Scientist: An arginine projects from a loop at this site on a putative bacterial pre-16S rRNA nuclease. The target sequence is: MRIMSLDYGDKRIGVAVSDEQGSIAGPLTVIQRESMKKDLQRINELVETYGVARLVVGLPLNMDGSRGETAAKVEKFVNRLKGRVKVPVVYWDERLTSKIAANTLREANARKTRETGTLDKMAAVIILQSYLDQHD

The starting design, an 86-residue minibinder, is: HPHHAGVKLDPEMSESELFYELLKHFLQFYDIKSFEELEKGSDEFLRDIVKNNPEAFKDIKNEDDFEDLKFEFIVFYLLQPDRIPR

Modelled complex:
């Protein structure tokens, strides 16, 4: 079963998708955000095109487990997304993310000045692979 | 590694399918034991693959684009089960 993940951001949404077995996460695309309606439509098109059975959305909680402003934005987005897509939508607690890959992304982010969407896309891959590894 | 020239990639693949194929072929040619070997091997492998598959990599126009590709591939490799450098 193919699983897709989203890394929701202010400017961009990173998108990753698994193989048919739900074992290996890979990058898919970056959505340049336009409007809530258009963003949700684009995600639904991806879900249908790739035969996605489940959506995983990263939830950036504070380290103590409390909800910050970013987590609230994600939750608002997901509430609308659940009304748009025909597949289950679940959260992934980003505090449980792979430390090796998270450290690699953080070091690269400190050096990069470009806004290419690469970091957003690979954040989605990290979310998805961490989810798959826990539900293996 | 000169034998990368036999790798043919479908330019209509999704990026996820592309990285899966890249990893599959990379593991045929490289037995990585350290991060230094991963970085060097990825650089060598990806430069050859891009050169030999221009239609699949039309968006790689400069060194910055290539460095993004290499970074994405290295992160992808590190996330795979049993792919921890020792």
């Amino acid at each position: 079963m193919r699983i897709m993940s989203l890394d929701y951001g202010d400017k961009r949404i990173g998108v990753a998708v698994s193989d048919e077995q739900g074992s290996i996460a890979g990058p898919l695309t970056v959505i340049q955000r336009e409007s809530m309606k258009k963003d949700l439509q684009r995600i639904n098109e991806l879900v249908e095109t790739y035969g996605v059975a489940r959506l995983v959305v990263g939830l950036p909680l504070n380290m103590d487990g409390s909800r910050g402003e970013t987590a609230a934005k994600v939750e608002k987005f997901v509430n609308r997304l659940k009304g748009r897509v025909k597949v289950p939508v679940v959260y992934w607690d980003e505090r449980l993310t792979s430390k090796i890959a998270a450290n690699t992304l953080r070091e690269a982010n400190a050096r990069k000045t470009r806004e290419t969407g690469t970091l957003d896309k690979m954040a989605a891959v990290i979310i998805l692979q961490s989810y798959l590894d826990q539900h293996d | 590694h000169p034998h990368h020239a036999g790798v043919k990639l479908d330019p209509e693949m999704s990026e996820s399918e592309l990285f899966y194929e890249l990893l599959k072929h990379f593991l045929q040619f490289y037995d990585i034991k350290s991060f230094e070997e991963l970085e060097k091997g990825s650089d060598e492998f990806l430069r050859d693959i891009v050169k030999n598959n221009p239609e699949a990599f039309k968006d790689i126009k400069n060194e910055d684009d290539f460095e993004d590709l290499k970074f994405e591939f290295i992160v992808f490799y590190l996330l795979q089960p049993d792919r921890i450098p020792r």

How do they meet?

Colleague: That arginine, target Arg114, pairs with Asp64 and Asp68 on binder helix 3, which also lies across the target's helices. Binder helix 1 sits beside the target strand containing Gly26 and Pro27. All structures and outcomes here come from comparing computed models, and none is measured.

Scientist: If we make Glu72Tyr in the binder, do we lose affinity?

Colleague: No, predicted affinity stays about level. Glu72, on helix 3, hydrogen-bonds to target Thr118, forms a salt bridge with Lys121 and touches Met122. Tyrosine keeps only the Met122 contact, suggesting that those polar bonds are replaceable. The starting design remains the current lead.

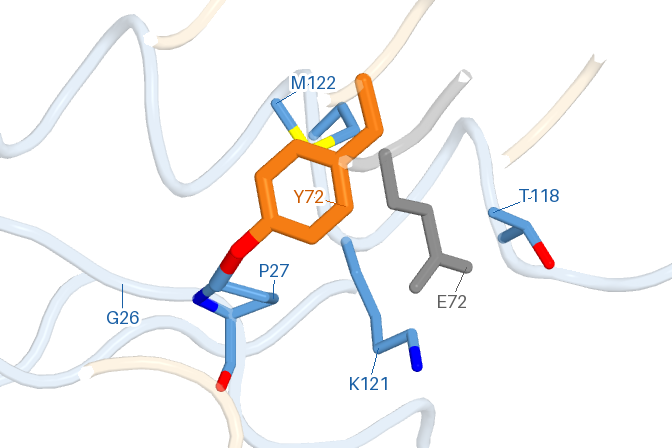
Glu72Tyr, with the old side chain gray, the new one orange, and target residues including Thr118, Lys121 and Met122 blue. The close-ups each come from a single predicted structure, whose polar contacts are dashed; the text counts only contacts that most of the models share.

Scientist: Would Asp68Glu with Val75Phe be a gain or a loss for binding?

Colleague: A predicted loss. On helix 3, Asp68 pairs with target Lys112 and Arg114, while Val75 rests against target Met122 and Ile126. The mutant cannot be placed reliably. Either larger side chain might spoil the fit, but their effects cannot be separated.

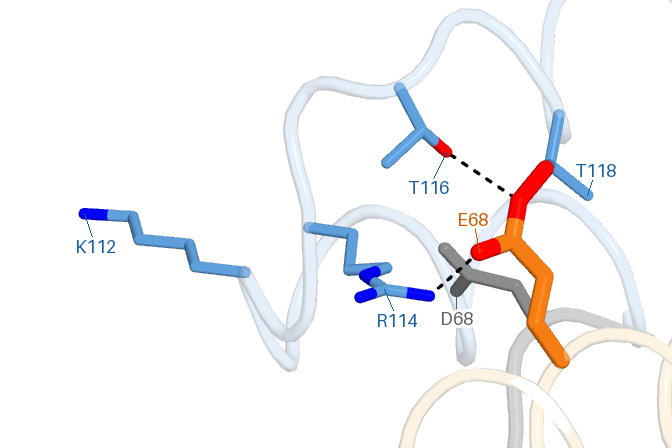
Asp68Glu beside target Lys112, Arg114, Thr116 and Thr118.

Scientist: Is Asp64Gln affinity-enhancing, affinity-reducing or neutral?

Colleague: Affinity-reducing, as modelled. Asp64, on helix 3, holds target Arg114 through packing, a backbone hydrogen bond and a salt bridge. Glutamine lacks the negative charge, a plausible cause, although the mutant's binding position is uncertain.

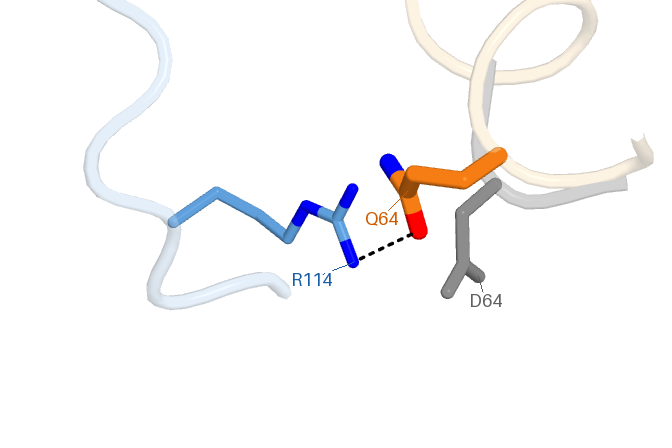
Asp64Gln beside target Arg114.

Scientist: Any binding penalty from Asp64His?

Colleague: Yes, a predicted penalty, again without a dependable structure. Histidine cannot offer target Arg114 a negative charge either, so both replacements suggest that a small acid suits this spot.

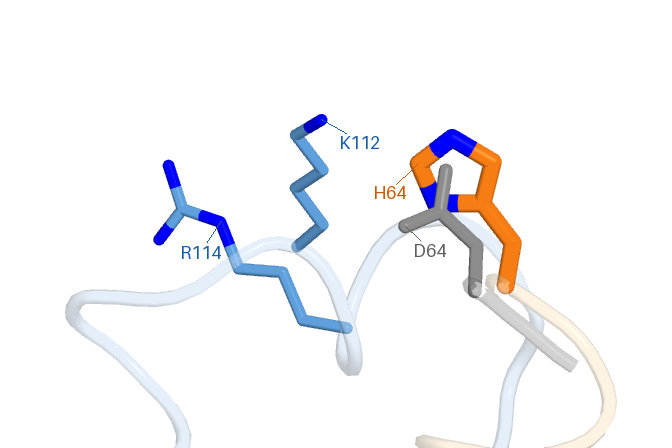
Asp64His near target Lys112 and Arg114.

Scientist: If we combine Phe19Asp and Phe76Tyr, do we lose affinity?

Colleague: Yes, computed affinity falls. Phe19, on helix 1, covers target Pro27, and Phe76, on helix 3, lies over target Ile24, Ala25 and Gly26. The mutant's arrangement is unclear. Trading a ring for a charge beside proline could be costly, but this pair does not isolate that effect.

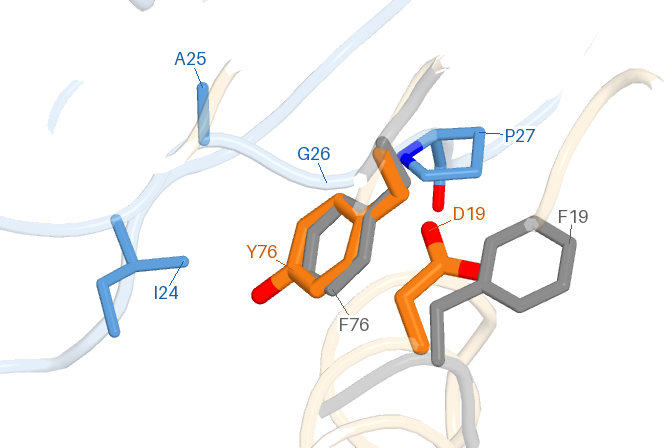
Phe19Asp and Phe76Tyr overlaid on the earlier design's pose, with target Ile24, Ala25, Gly26 and Pro27.

Scientist: Would Ser14Trp be a gain or a loss?

Colleague: Neither one, by prediction. Ser14 sits in a binder loop and only grazes target Tyr50, so there may be little to lose. Where the tryptophan mutant settles is uncertain, and the current lead stands.

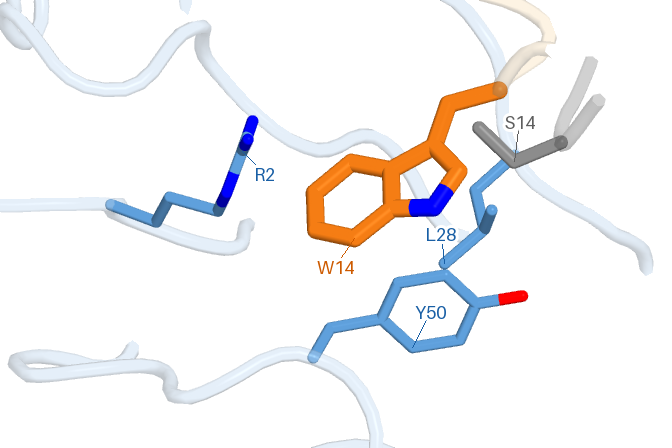
Ser14Trp with target Arg2, Leu28 and Tyr50.

Scientist: How would you classify Ser16Ala together with Phe76Tyr?

Colleague: Affinity-enhancing in the model, and both enter the current lead. Ala16, on helix 1, keeps serine's contact with target Gly26 and its backbone hydrogen bond to Pro27. Tyr76 trades target Ile24 and Ala25 for Pro27 while retaining Gly26. Binder Arg83 gains target Gln129, and binder Asp68 loses its bridge to target Lys112. Alanine's preference for helices or the shifted ring could help, but neither substitution appears alone.

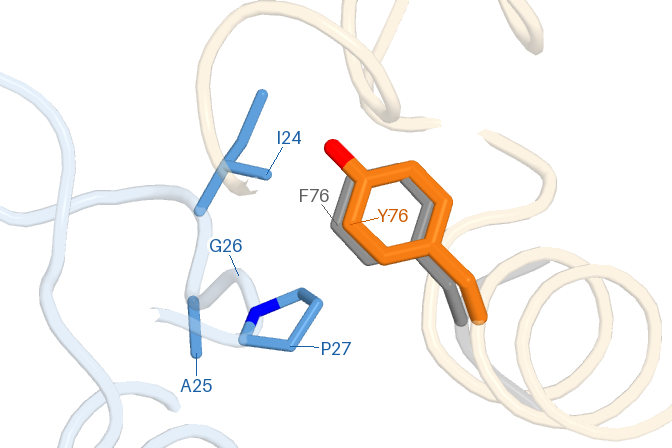
Phe76Tyr with target Ile24, Ala25, Gly26 and Pro27.

Scientist: Any binding penalty from Asp68Gln?

Colleague: Yes, a large predicted penalty. Asp68 still bridges to target Arg114 in the current lead, and the neutral amide yields no trustworthy complex. That suggests the charge matters beside this basic loop, though the added length may also hurt.

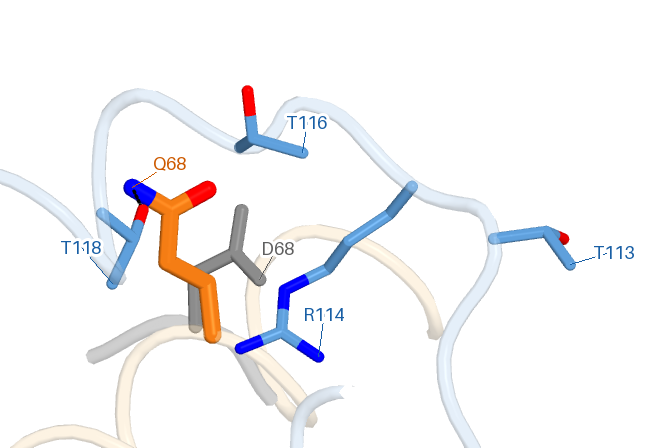
Asp68Gln near target Thr113, Arg114, Thr116 and Thr118.

Scientist: If we make Glu15Asp, do we lose affinity?

Colleague: Yes, predicted affinity falls sharply. Glu15, on helix 1, lies against target Pro27 and forms a salt bridge with Lys121. Aspartate keeps the charge but is one carbon shorter, so reach probably matters, although the mutant's placement is too uncertain to show it.

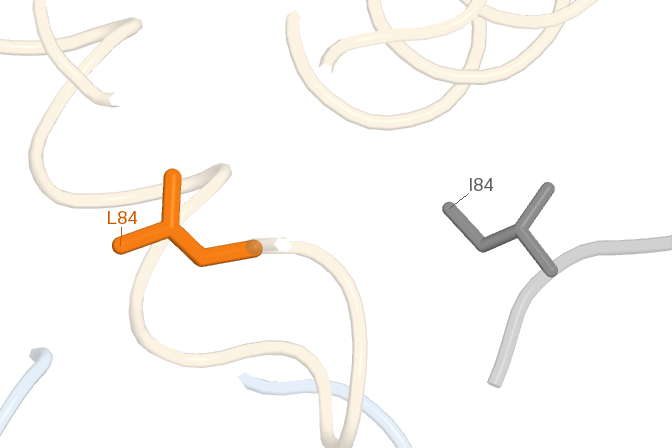
Glu15Asp with target Pro27, Leu28 and Lys121.

Scientist: Would Val75Tyr be a gain or a loss?

Colleague: A large computed loss. Val75 now nestles among target Thr104, Met122 and Ile126, and the mutant finds no convincing fit. An aromatic ring is probably too big here, consistent with the earlier pair containing Val75Phe.

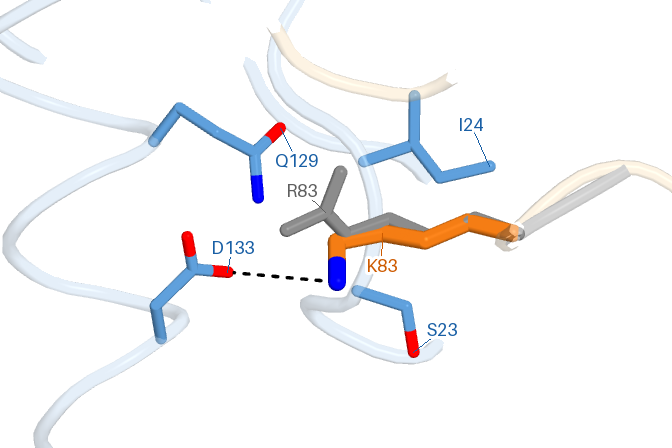
Val75Tyr among target residues including Thr104, Met122 and Ile126.

Scientist: Is Ile84Leu enhancing, reducing or neutral?

Colleague: Affinity-reducing, by prediction. Ile84, in a binder loop, only brushes target Ile24, and leucine has no lasting contact. Binder Gln80 and Arg83 both lose target Ile24, which may outweigh a backbone hydrogen bond gained by binder Asp64 to target Arg114 and new packing of binder Phe71 against target Met122.

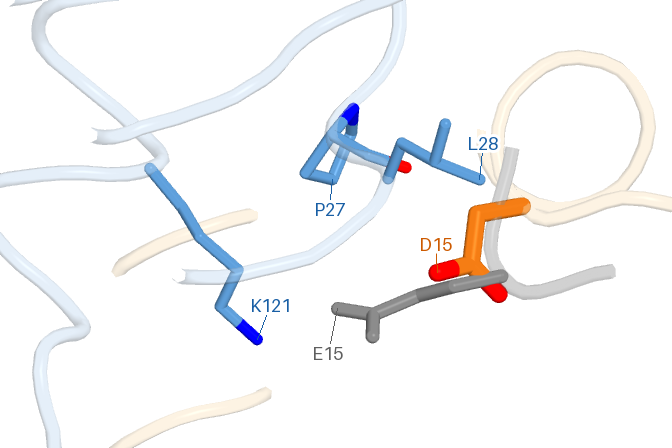
Ile84Leu, with the old binder overlaid on the new pose and no target residue close enough to draw.

Scientist: Any penalty from Arg83Lys?

Colleague: None predicted, and no bonus either. At this helix 3 position, lysine keeps the salt bridge to target Asp133 and the contact with Ile24, losing Gln129. Either positive side chain seems to serve, and the current lead keeps arginine.

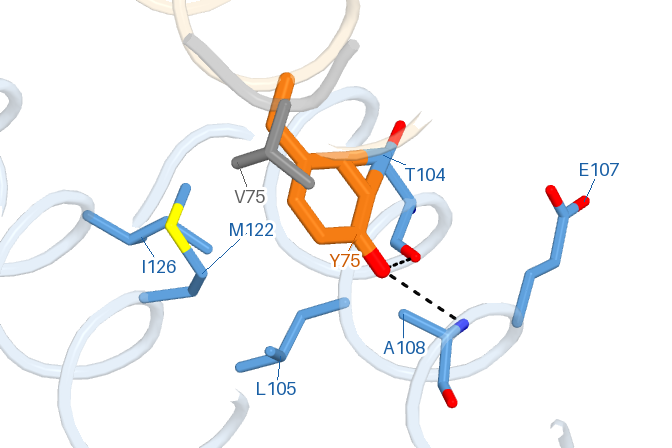
Arg83Lys with target Ile24, Gln129 and Asp133.

Scientist: If we make Glu72Met, do we lose affinity?

Colleague: No, we gain it in the model, and this becomes the current lead. Methionine gives up glutamate's polar bonds but fits against target Thr118, Leu119, Lys121 and Met122. A flexible, nonpolar chain plausibly suits their carbon-rich surfaces. Elsewhere, binder Phe35 gains target Thr104, binder Asp68 switches its bridge from target Arg114 to Lys112, and binder Phe71 loses target Thr118 and Leu119.

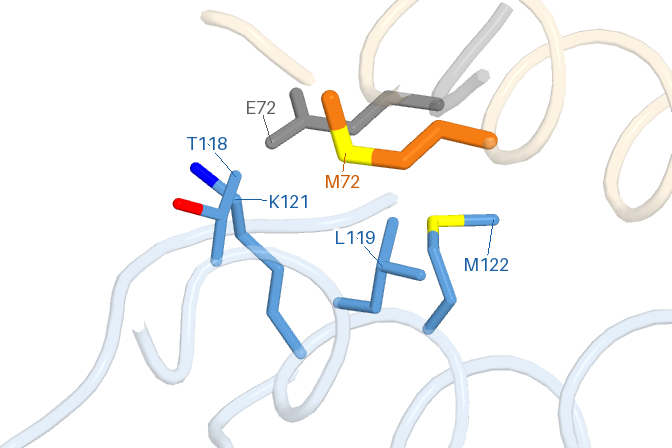
Glu72Met with target Thr118, Leu119, Lys121 and Met122.

Scientist: Would Phe71Val be a gain or a loss?

Colleague: A predicted gain, and it joins the current lead. On helix 3, Phe71 now contacts only target Ala108, whereas valine meets both Ala108 and Leu119. The smaller side chain may let the helices sit together more comfortably.

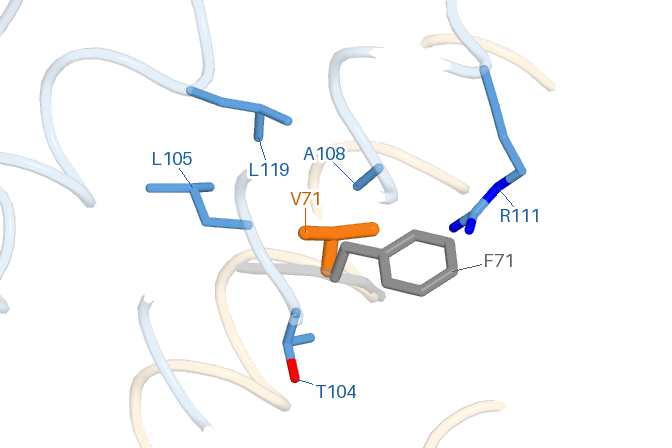
Phe71Val among target residues including Ala108 and Leu119.

Scientist: How would you classify Met72Trp?

Colleague: Strongly affinity-reducing, as computed. Met72 lies against target Leu119 and Met122 in the current lead, while the mutant has no reliable placement. Since tyrosine is tolerated in the starting design, the likely problem is tryptophan's larger double ring.

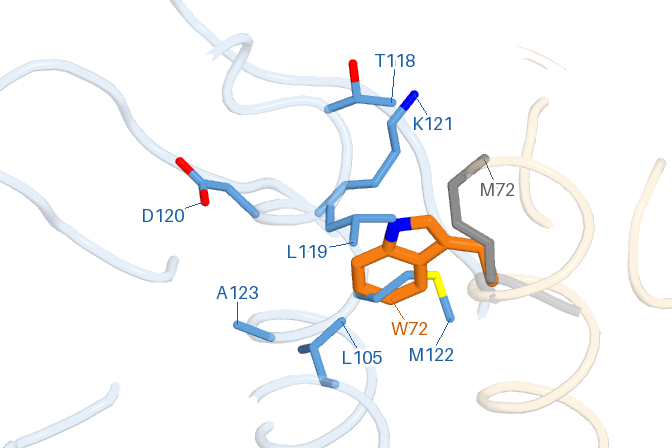
Met72Trp overlaid on the earlier design's pose, with target residues including Thr118, Leu119, Lys121 and Met122.

Scientist: Any binding penalty from Ala16Leu?

Colleague: Yes, a heavy one is predicted. Leucine keeps target Gly26 and adds Ile24, but the backbone hydrogen bond to Pro27 disappears. Binder Glu15 also loses its packing against target Lys121. The extra bulk probably pushes helix 1 away from the strand.

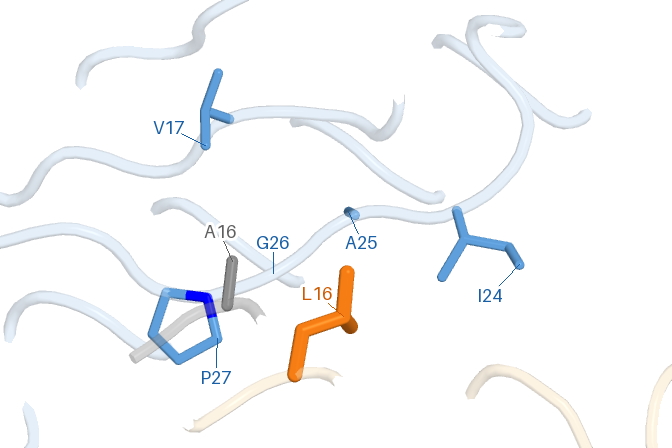
Ala16Leu beside target residues including Ile24, Gly26 and Pro27.

Scientist: If we make Ile84Tyr, do we lose affinity?

Colleague: Yes, modelled affinity falls. Ile84 now has no persistent contact, and tyrosine merely skims target Ile100. Binder Tyr76 gains contacts, including a hydrogen bond to the backbone of target Ala25, but binder Glu15, Ala16 and Phe19 lose packing against target Lys121, Gly26 and Pro27, respectively. That loosening of helix 1 may be the cost.

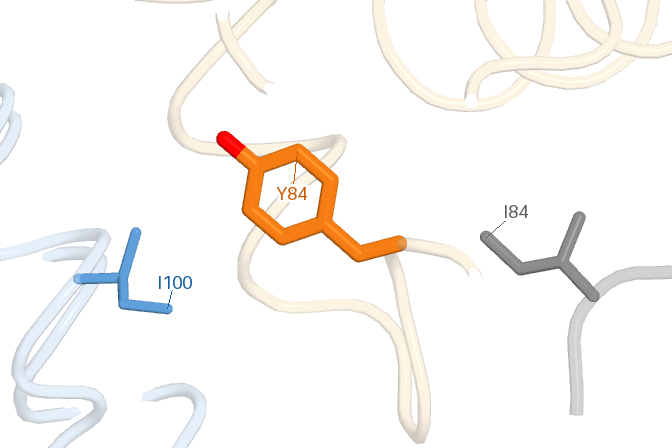
Ile84Tyr near target Ile100, with the old binder overlaid on the new pose.

Scientist: Would Ser14Lys be a gain or a loss?

Colleague: A large predicted loss. Serine has no stable partner here, while lysine brings a positive charge near target Arg2, and binder Glu15 loses its packing against target Lys121. Given the neutral result with tryptophan, repulsion is a likelier cause than size.

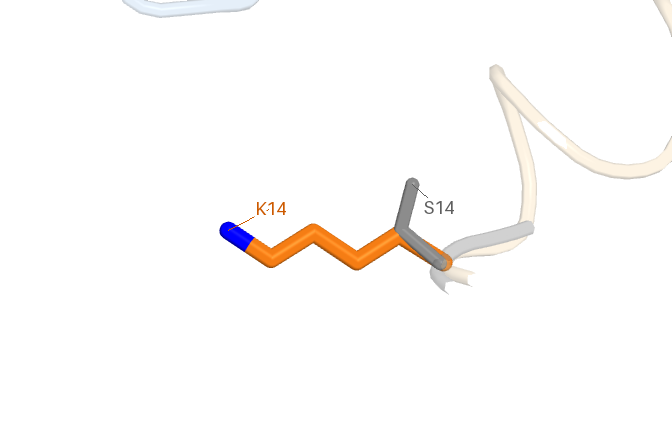
Ser14Lys, with the old binder overlaid on the new pose and no target residue close enough to draw.

Scientist: Is Pro81Lys enhancing, reducing or neutral?

Colleague: Affinity-enhancing, by prediction, and it enters the current lead. Neither residue has a lasting target contact, so the effect seems indirect, perhaps because removing proline relaxes helix 3. Binder Glu15 gains target Leu28, and binder Asp64 and Asp68 regain packing and a salt bridge, respectively, with target Arg114. Binder Asp68, Val71 and Met72 all lose target Leu119.

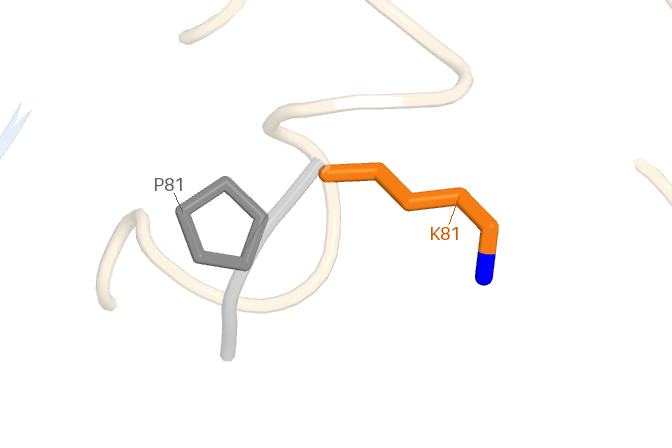
Pro81Lys, with the old binder overlaid on the new pose and no target residue close enough to draw.

Scientist: Which design is best overall?

Colleague: The one carrying Ser16Ala, Phe71Val, Glu72Met, Phe76Tyr and Pro81Lys. Its predicted binding is far better than the starting design's, and its interface is modelled with confidence. Its sequence is: HPHHAGVKLDPEMSEAELFYELLKHFLQFYDIKSFEELEKGSDEFLRDIVKNNPEAFKDIKNEDDFEDLKVMFIVYYLLQKDRIPR

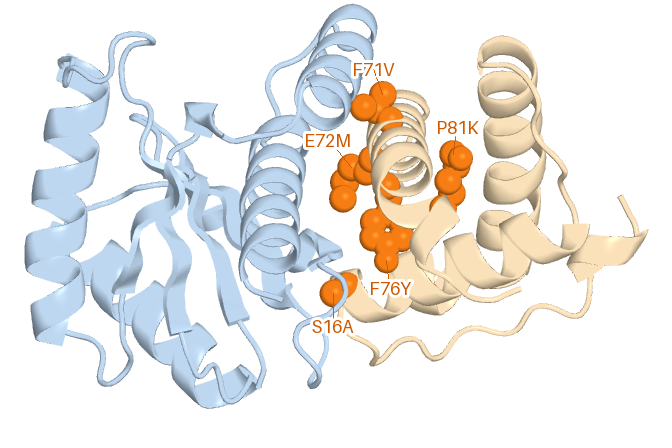
The final complex, with the target pale blue, the binder pale orange and the side chains that differ from the start as orange spheres.

Scientist: So what does this target want from a binder?

Colleague: Along the target strand, the predictions favor a small binder residue at 16, preserving the backbone hydrogen bond to target Pro27, and a glutamate at 15 long enough to reach target Lys121. Binder rings at 19 and 76 also cover that proline, though neither is varied alone.

Against the target helices, they favor modest nonpolar side chains: valine at binder positions 71 and 75 and flexible methionine at 72. Around that core, they favor aspartates at 64 and 68 facing the target's Arg114 loop, and accept arginine or lysine at 83 opposite target Asp133. Away from direct contact, they prefer lysine to proline at binder position 81, and isoleucine to leucine or tyrosine at 84.

They argue against bulk at binder positions 16 and 75, tryptophan at 72, a shorter acid at 15, removing the charge at 64 or 68, and a positive charge at 14 near target Arg2.